# Designing a minibinder against a MerR-type helix-turn-helix domain

A surface rich in charged side chains poses a chemical problem: water already solvates them well, so a binder must replace the interactions it displaces. The target here, an HTH merR-type domain-containing protein from Actinomycetes, presented arginines interspersed with aromatic, aliphatic and acidic residues. Nothing was tested in the laboratory; all structures and effects on binding were model predictions.

Target sequence: MPDEQPTKQLTIGELARATGVATSALRYWEDLGLIPTPARASGQRRYPASAVGLVGQILLLRDVGYSLREVKALVTSHSDPDTWRELAKRKLADLDERIAQAQAASTALAHALACPHEDIRTCPNFADIIAARLAGSPLHEAHPH

Starting binder, 87 residues: NEEIRARIRALRRLLARLQRRLERANIAVAAIVYGMDPERADNDDDNDPQLKREMARLKILYDEIVILMEQIYQTKQEIRRLKALLQ

This is the structural model for those sequences.
Amino acid sequence: MPDEQPTKQLTIGELARATGVATSALRYWEDLGLIPTPARASGQRRYPASAVGLVGQILLLRDVGYSLREVKALVTSHSDPDTWRELAKRKLADLDERIAQAQAASTALAHALACPHEDIRTCPNFADIIAARLAGSPLHEAHPH
Amino acid sequence: NEEIRARIRALRRLLARLQRRLERANIAVAAIVYGMDPERADNDDDNDPQLKREMARLKILYDEIVILMEQIYQTKQEIRRLKALLQ
């Protein structure tokens, strides 16, 4: 049973290569408290293997679009469950709006591409979309034609 | 409701400016990181004079990025709040 042998530790360079995160960013995240200050051996940082997973969580949350303040709140061991839920609800609402805008843009382009040889500026469907936008409706709230 | 719509338009202009500043800051970080000696970038000697200079420049930009992202978040939240008042 070799389960009790020490877990292999990573240098800052090894962690950077394993995660694709520049060493400068890892140093900065440590200064912010996003990453716990690691132990040092012979003057060099030594990260546990679990640090790869922590950095991965930070990257995932940034890809979702959370600010570093929000990421810190989400990844700390003292995060309030209500804080997690509130931040997730807000982000989901923001993402839903962005999806709706992208879908409306796709629909508008599809109509423009299907417009048979007419000047797009005179197309009734396109004119309706423009009129709705000028009346203050976002693109995804425009009426169908 | 015209005062609220005018405020939203002003906030959208501010948001665009903040997003452009964020893009420029990210590009500046990438330029510095790309220009670093790969061996020096992996060097874990916090007292290395070249590393200190590089990190000092990067810290200014990383701090600006944090501030800009918070400002963008707050601006988006205010736009959302004002849009809700129009309904």
């Amino acid at each position: 049973m070799p389960d009790e042998q020490p877990t292999k530790q990573l240098t800052i360079g090894e962690l950077a290569r394993a995660t694709g995160v520049a060493t400068s960013a890892l140093r900065y995240w440590e200064d912010l408290g996003l990453i716990p200050t690691p132990a040092r051996a012979s003057g060099q940082r030594r990260y546990p293997a679990s640090a790869v997973g922590l950095v991965g969580q930070i990257l995932l949350l940034r890809d979702v679009g959370y600010s570093l303040r929000e990421v810190k709140a989400l990844v700390t061991s003292h995060s309030d469950p209500d804080t997690w839920r509130e931040l997730a609800k807000r982000k989901l609402a923001d993402l839903d709006e962005r999806i709706a805008q992208a879908q409306a843009a796709s629909t508008a382009l599809a109509h423009a591409l299907a417009c048979p040889h007419e000047d797009i500026r005179t197309c009734p469907n396109f004119a309706d979309i423009i009129a709705a936008r000028l009346a203050g409706s976002p693109l995804h709230e425009a009426h169908p034609h | 409701n015209e005062e609220i719509r005018a405020r939203i338009r002003a906030l959208r202009r501010l948001l665009a400016r903040l997003q452009r500043r964020l893009e420029r800051a990210n590009i500046a970080v990438a330029a510095i990181v790309y220009g670093m000696d790969p061996e020096r970038a992996d060097n874990d000697d916090d007292n290395d004079p070249q590393l200190k200079r590089e990190m000092a420049r990067l810290k200014i930009l990383y701090d600006e990025i944090v501030i800009l992202m918070e400002q963008i978040y707050q601006t988006k939240q205010e736009i959302r709040r004002l849009k809700a008042l129009l309904q």

The binder met the target through a loop and the helices flanking it. At each step, a script made substitutions in the parent sequence, the best design up to that point.

## 1. Binder positions 55, 62 and 70

The first step combined M to Y at position 55, Y to M at position 62 and E to T at position 70. M55 had rested against target S24 and R27, Y62 had contacted target S24, A25 and Y28, and E70 had paired with target R69.

The variant ranked far worse and was discarded. It had no reliable pose, leaving the cause uncertain, though losing tyrosine's hydrogen bonds and glutamate's charge may have contributed.

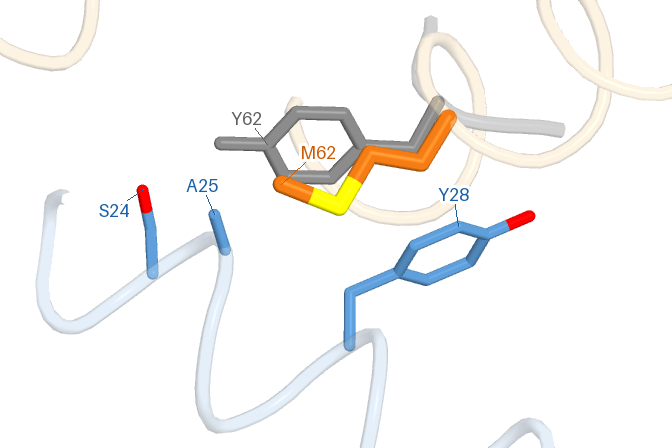
Y to M at position 62 near target S24, A25 and Y28, overlaid on the earlier pose, with the old side chain gray, the new one orange and target residues blue. Here and below, any dashes link polar atoms that lie close in one sampled model; the text follows the consensus of the predictions, so the two can differ.

## 2. Binder positions 70 and 80

E to D at position 70 shortened the partner of target R69, while R to A at position 80 removed an arginine that bridged to target D94 and E97.

Predicted binding was essentially unchanged, and the parent sequence stayed. D70 touched target R69 without a salt bridge, and A80 made no lasting contact. The lost ion pairs probably contributed little in this pose.

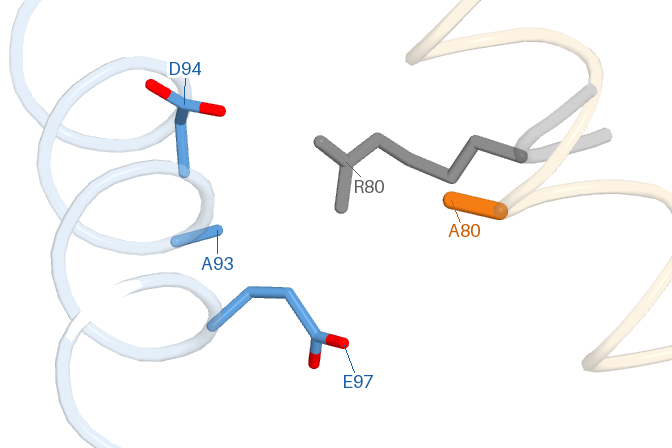
R to A at position 80, with target A93, D94 and E97.

## 3. Binder positions 44, 59 and 69

The substitutions were D to E at position 44, K to W at position 59 and M to I at position 69. D44 had nestled against target I12, Q44 and R45, pairing with R27 and R45 and hydrogen-bonding to the R45 backbone. K59 had only grazed target Y28, and M69 target Y66 and S67.

This combination scored far below the parent sequence and was dropped. No dependable pose emerged. Lengthening the closely fitted aspartate was a plausible cause, as was tryptophan's bulk.

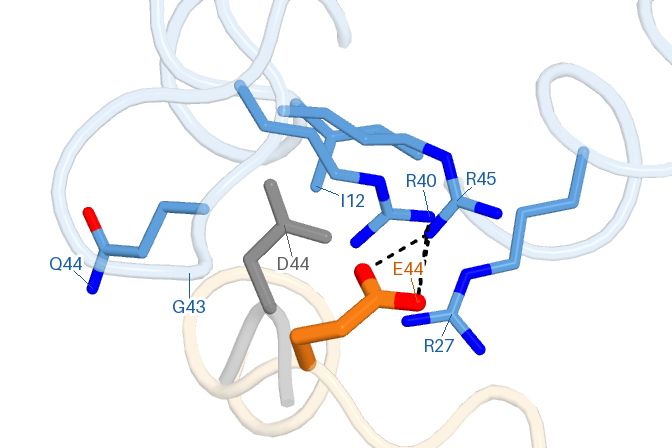
D to E at position 44, with target I12, R27, R40, Q44 and R45.

## 4. Binder positions 46 and 55

D to H at position 46 replaced an acid that paired with target R27, R40 and R45. M to F at position 55 put a ring where methionine had met target S24 and R27.

The pair was predicted to be very harmful and was rejected. The binder could not be placed with confidence, but a largely neutral histidine would be poorly suited to offsetting clustered positive charge.

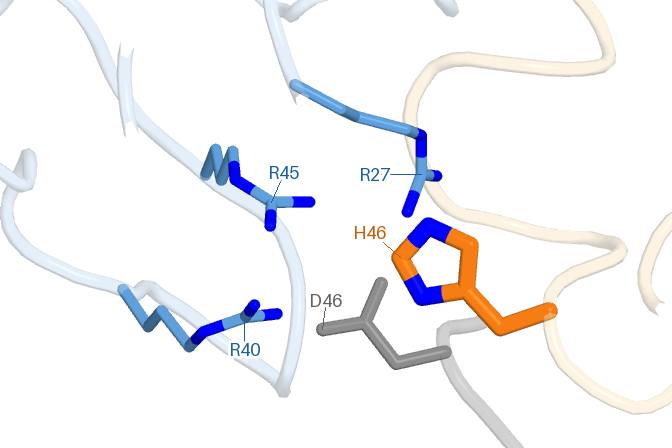
D to H at position 46, overlaid on the earlier pose beside target R27, R40 and R45.

## 5. Binder positions 51 and 55

M to F at position 55 returned, now with L to N at position 51. Both old residues had lain against target R27, and M55 also against target S24.

The variant ranked better and became the parent sequence. N51 hydrogen-bonded to target R27 and F55 leaned on it, while binder D44 lost its salt bridge there. A polar partner may have suited this arginine better than leucine. Since F55 was tolerated here, H46 became the likelier culprit in step 4.

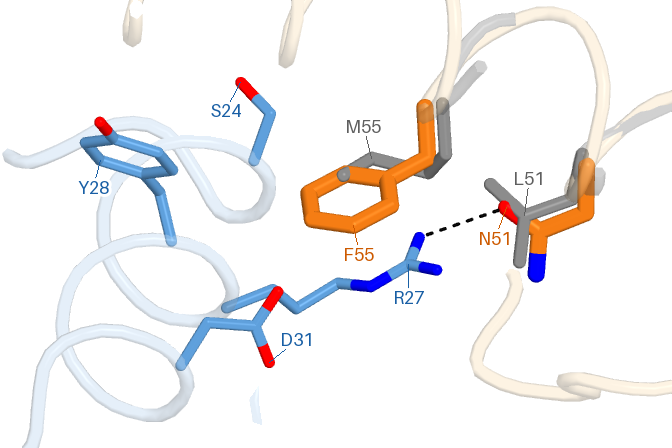
M to F at position 55 and L to N at position 51, with target S24, R27, Y28 and D31.

## 6. Binder positions 42 and 44

D to W at position 42 removed the partner of target R17, and D to E at position 44 lengthened the acid beside target I12, Q44 and R45.

Predicted binding was greatly reduced, so neither was kept. In a shifted pose, W42 lay across target A16, R17 and G20, and E44 moved toward target T11 and G13. Binder D46 lost target R40. The new contacts apparently could not replace the loop's arginine pairings.

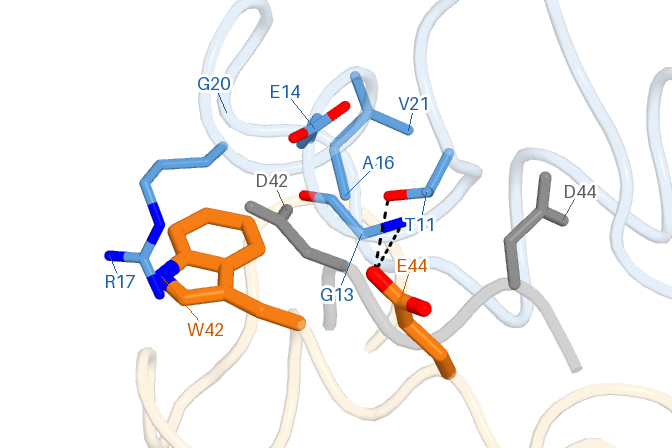
D to E at position 44 and D to W at position 42, with the old binder overlaid on the new pose near target T11, G13, A16, R17 and G20.

## 7. Binder positions 70 and 76

E to G at position 70 and K to A at position 76 removed side chains that had formed salt bridges with target R69 and D94, respectively.

The result scored below the parent sequence and was set aside. Neither replacement held a contact. Lost charge pairing could explain this, and glycine may also have loosened the helix.

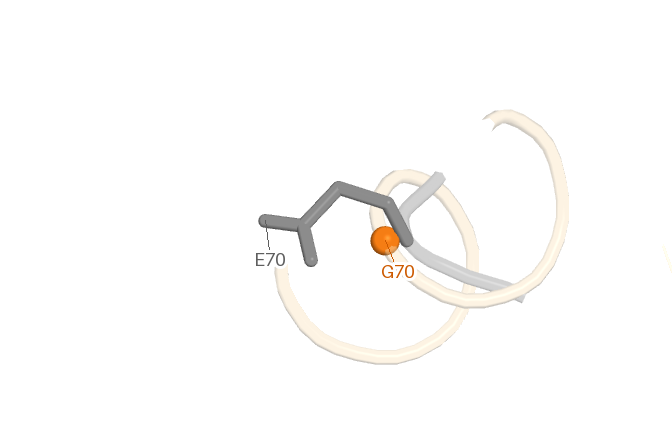
E to G at position 70, with the old binder overlaid on the new pose and no target residue near enough to draw.

## 8. Binder positions 12 and 70

This step made R to Y at position 12 and E to F at position 70. R12 had lain along target G136 to P138, hydrogen-bonding to the G136 backbone and pairing with target E141. E70 had paired with target R69.

These substitutions were expected to hurt and were not retained. Y12 merely brushed target Q101, R133 and G136, and F70 target R69. The rings seemingly gained too little contact to repay the lost charges.

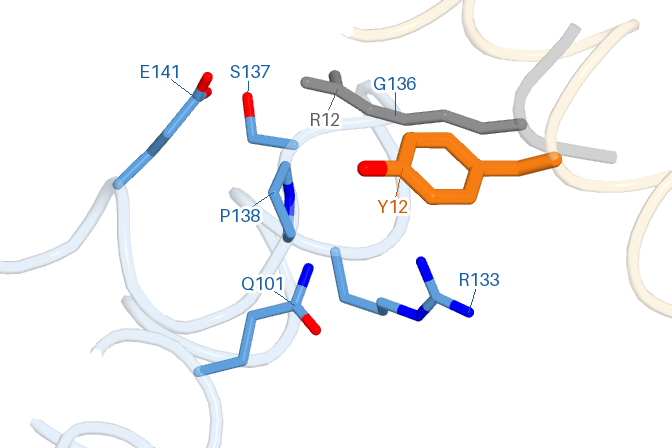
R to Y at position 12, with target Q101, R133, G136, P138 and E141.

## 9. Binder positions 55 and 66

F to M at position 55 restored the original residue beside target R27. V to E at position 66 replaced a valine that had touched target Y28.

Predicted binding improved, and both were carried forward. The pose shifted, with M55 reaching target R27 and D31. E66 paired with target R69 and hydrogen-bonded to target S67 and the L68 and R69 backbone. Binder N26 gained a hydrogen bond to target R62, and binder V33 a backbone bond to target A22. A carboxylate accepting hydrogen bonds from this stretch plausibly helped, though its effect was not isolated.

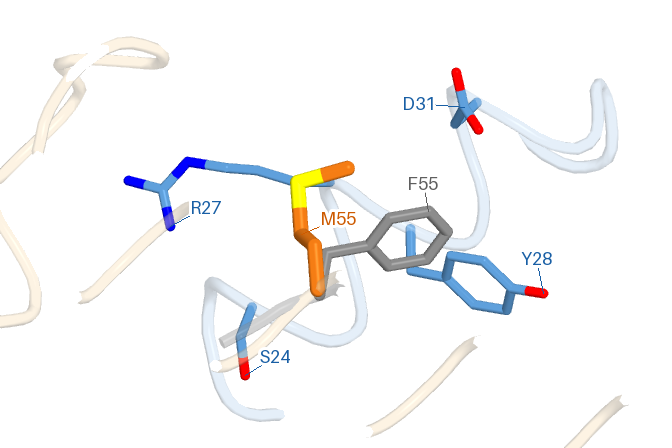
F to M at position 55 near target S24, R27, Y28 and D31, with the old binder overlaid on the new pose.

## 10. Binder positions 40 and 69

R to P at position 40 altered a loop residue that skimmed target T23, and M to L at position 69 altered one resting on target S67.

The variant ranked worse, leaving the parent sequence in place. P40 met target R17, but L69 hardly reached target S67, and binder E70 and Y73 lost target R90. Leucine's shorter reach or proline's rigidity may have disturbed the fit.

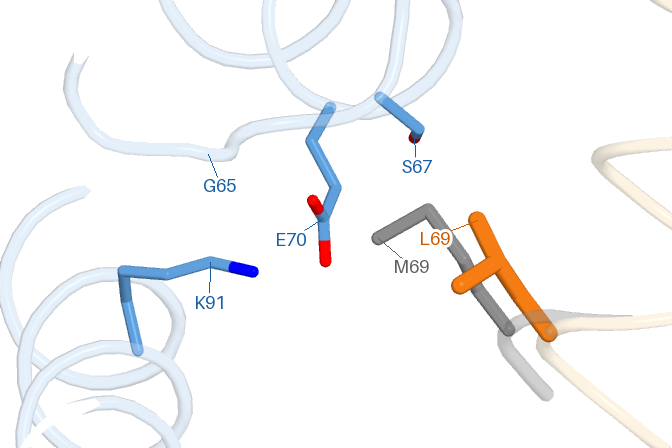
M to L at position 69, with target G65, S67, E70 and K91.

## 11. Binder positions 62 and 83

Y to F at position 62 removed the hydroxyl from a ring touching target Y28 and L68. K to R at position 83 exchanged the partner of target E141.

The pair was predicted to be harmless but brought no gain, and was not adopted. F62 kept those contacts and added target R62, while R83 kept the salt bridge. The hydroxyl thus seemed dispensable in this pose, as did the lost bond between binder N26 and target R62.

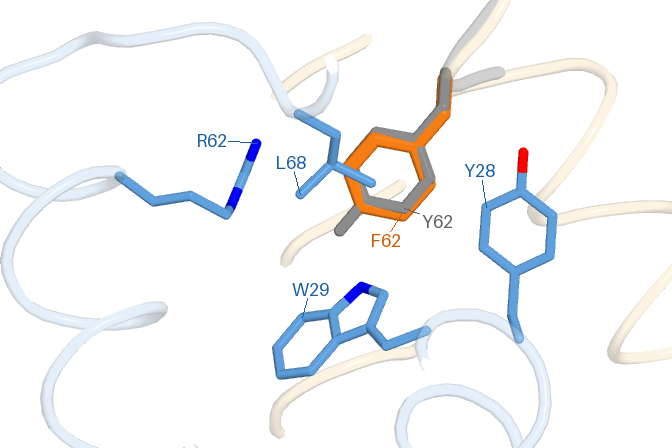
Y to F at position 62, with target Y28, W29, R62 and L68.

## 12. Binder positions 34, 58 and 83

The substitutions were Y to M at position 34, L to V at position 58 and K to Y at position 83. Y34 had touched target L59, L58 had covered target S24, A25 and Y28, and K83 had paired with target E141.

This design scored above the parent sequence and replaced it. V58 retained target S24 and Y28, while M34 and Y83 made only glancing contacts. Binder M36 gained target V21, and binder Y62 gained target R62. Smaller residues at 34 and 58 may have let their neighbors settle closer, but the contacts offered no clear explanation.

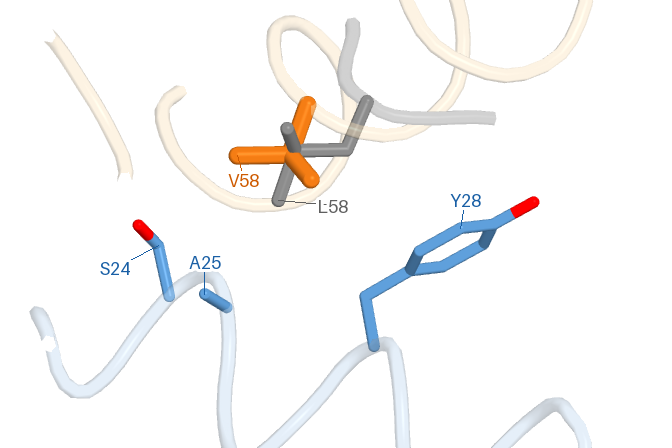
L to V at position 58, with target S24, A25 and Y28.

## 13. Binder positions 33, 45 and 62

V to L at position 33 came with D to H at position 45 and Y to D at position 62. V33 had sat against target A25 and W29, its backbone bonded to target A22. D45 had grazed target R27, and Y62 had contacted target Y28, R62 and L68.

The combination ranked far worse and was abandoned. L33 lost the backbone bond, H45 remained marginal, and D62 bonded to target Y28 and R62. Leucine may have fitted poorly, and burying a charge beside target L68 may have cost more than its salt bridge returned.

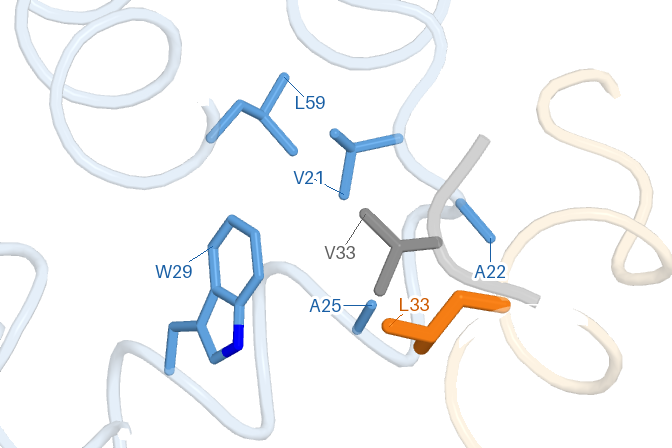
V to L at position 33, with target V21, A22, A25, W29 and L59.

## 14. Binder positions 44 and 59

D to V at position 44 removed the acid that held target R45, and K to W at position 59 enlarged a residue lying on target Y28.

Together they were expected to hurt badly, and the parent sequence stood. The pose shifted: W59 spread over target R27, Y28 and D31, V44 scarcely touched the target, and binder V33 lost its backbone bond. Valine could not reproduce aspartate's polar bonds, although tryptophan might also have displaced the binder.

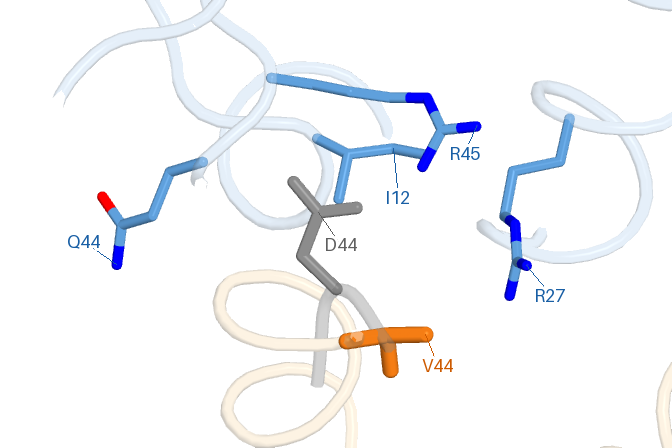
D to V at position 44, with target I12, R27, Q44 and R45.

## 15. Binder positions 26 and 51

N to S at position 26 shortened a hydrogen-bond partner of target R62, and N to H at position 51 changed a neighbor of target R27.

Predicted binding was sharply reduced, and both were dropped. S26 lost contact, H51 hydrogen-bonded to target R27, and binder M36 left target V21 and A22. Because the N26 bond had vanished harmlessly in step 11, its loss alone seemed insufficient; the wider loosening may have mattered more.

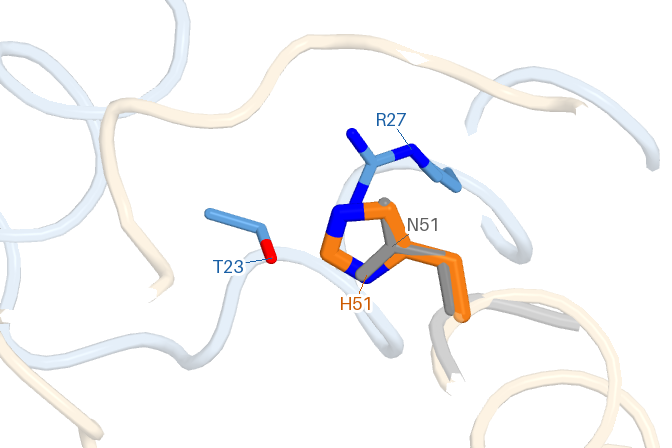
N to H at position 51, with target T23 and R27.

## 16. Binder positions 55 and 83

M to K at position 55 changed a residue against target R27, Y28 and D31. Y to K at position 83 replaced a ring that only brushed target E141.

The variant ranked about level with the parent sequence, which was retained. K55 kept methionine's contacts and paired with target D31, while K83 paired with target E141. These salt bridges perhaps only repaid the cost of shedding water.

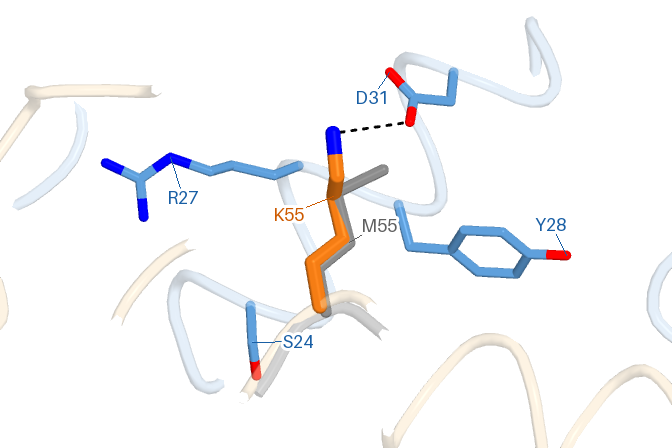
M to K at position 55, with target S24, R27, Y28 and D31.

## The final design and the target's preferences

The best design came from step 12 and ranked far better than the start, with a confidently predicted interface. It carried Y to M at position 34, L to N at position 51, L to V at position 58, V to E at position 66 and K to Y at position 83.

Final sequence: NEEIRARIRALRRLLARLQRRLERANIAVAAIVMGMDPERADNDDDNDPQNKREMARVKILYDEIEILMEQIYQTKQEIRRLYALLQ

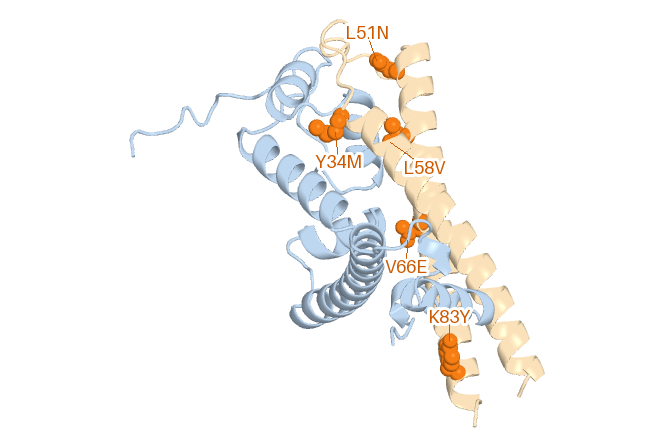
The final complex, with the target pale blue, the binder pale orange and side chains that differ from the start as orange spheres.

Because substitutions always came in groups, preferences at single positions remained inferences. The predictions favored an acidic binder loop, with D42 facing target R17, D44 fitted against target R45, and D46 among target R27, R40 and R45. They also favored a small polar N51 beside target R27, glutamate at 66 by target S67 to R69, and arginine at 12 near target E141.

Nonpolar contact came from binder V33 against target A25 and W29, M36 across target A16, R17 and G20 to A22, and compact V58 and an aromatic ring at 62 around target Y28. Binder position 55 accepted methionine, phenylalanine or lysine, and 83 was similarly permissive.

The predictions argued against replacing the loop aspartates at 42, 44 and 46, even with glutamate at 44, and against removing the ring at 62 or the acid at 70. Tryptophan at 59 and the pairing of serine at 26 with histidine at 51 were also suspect. Added salt bridges alone brought no predicted gain; the favored designs combined well-placed acids with closely fitting nonpolar side chains.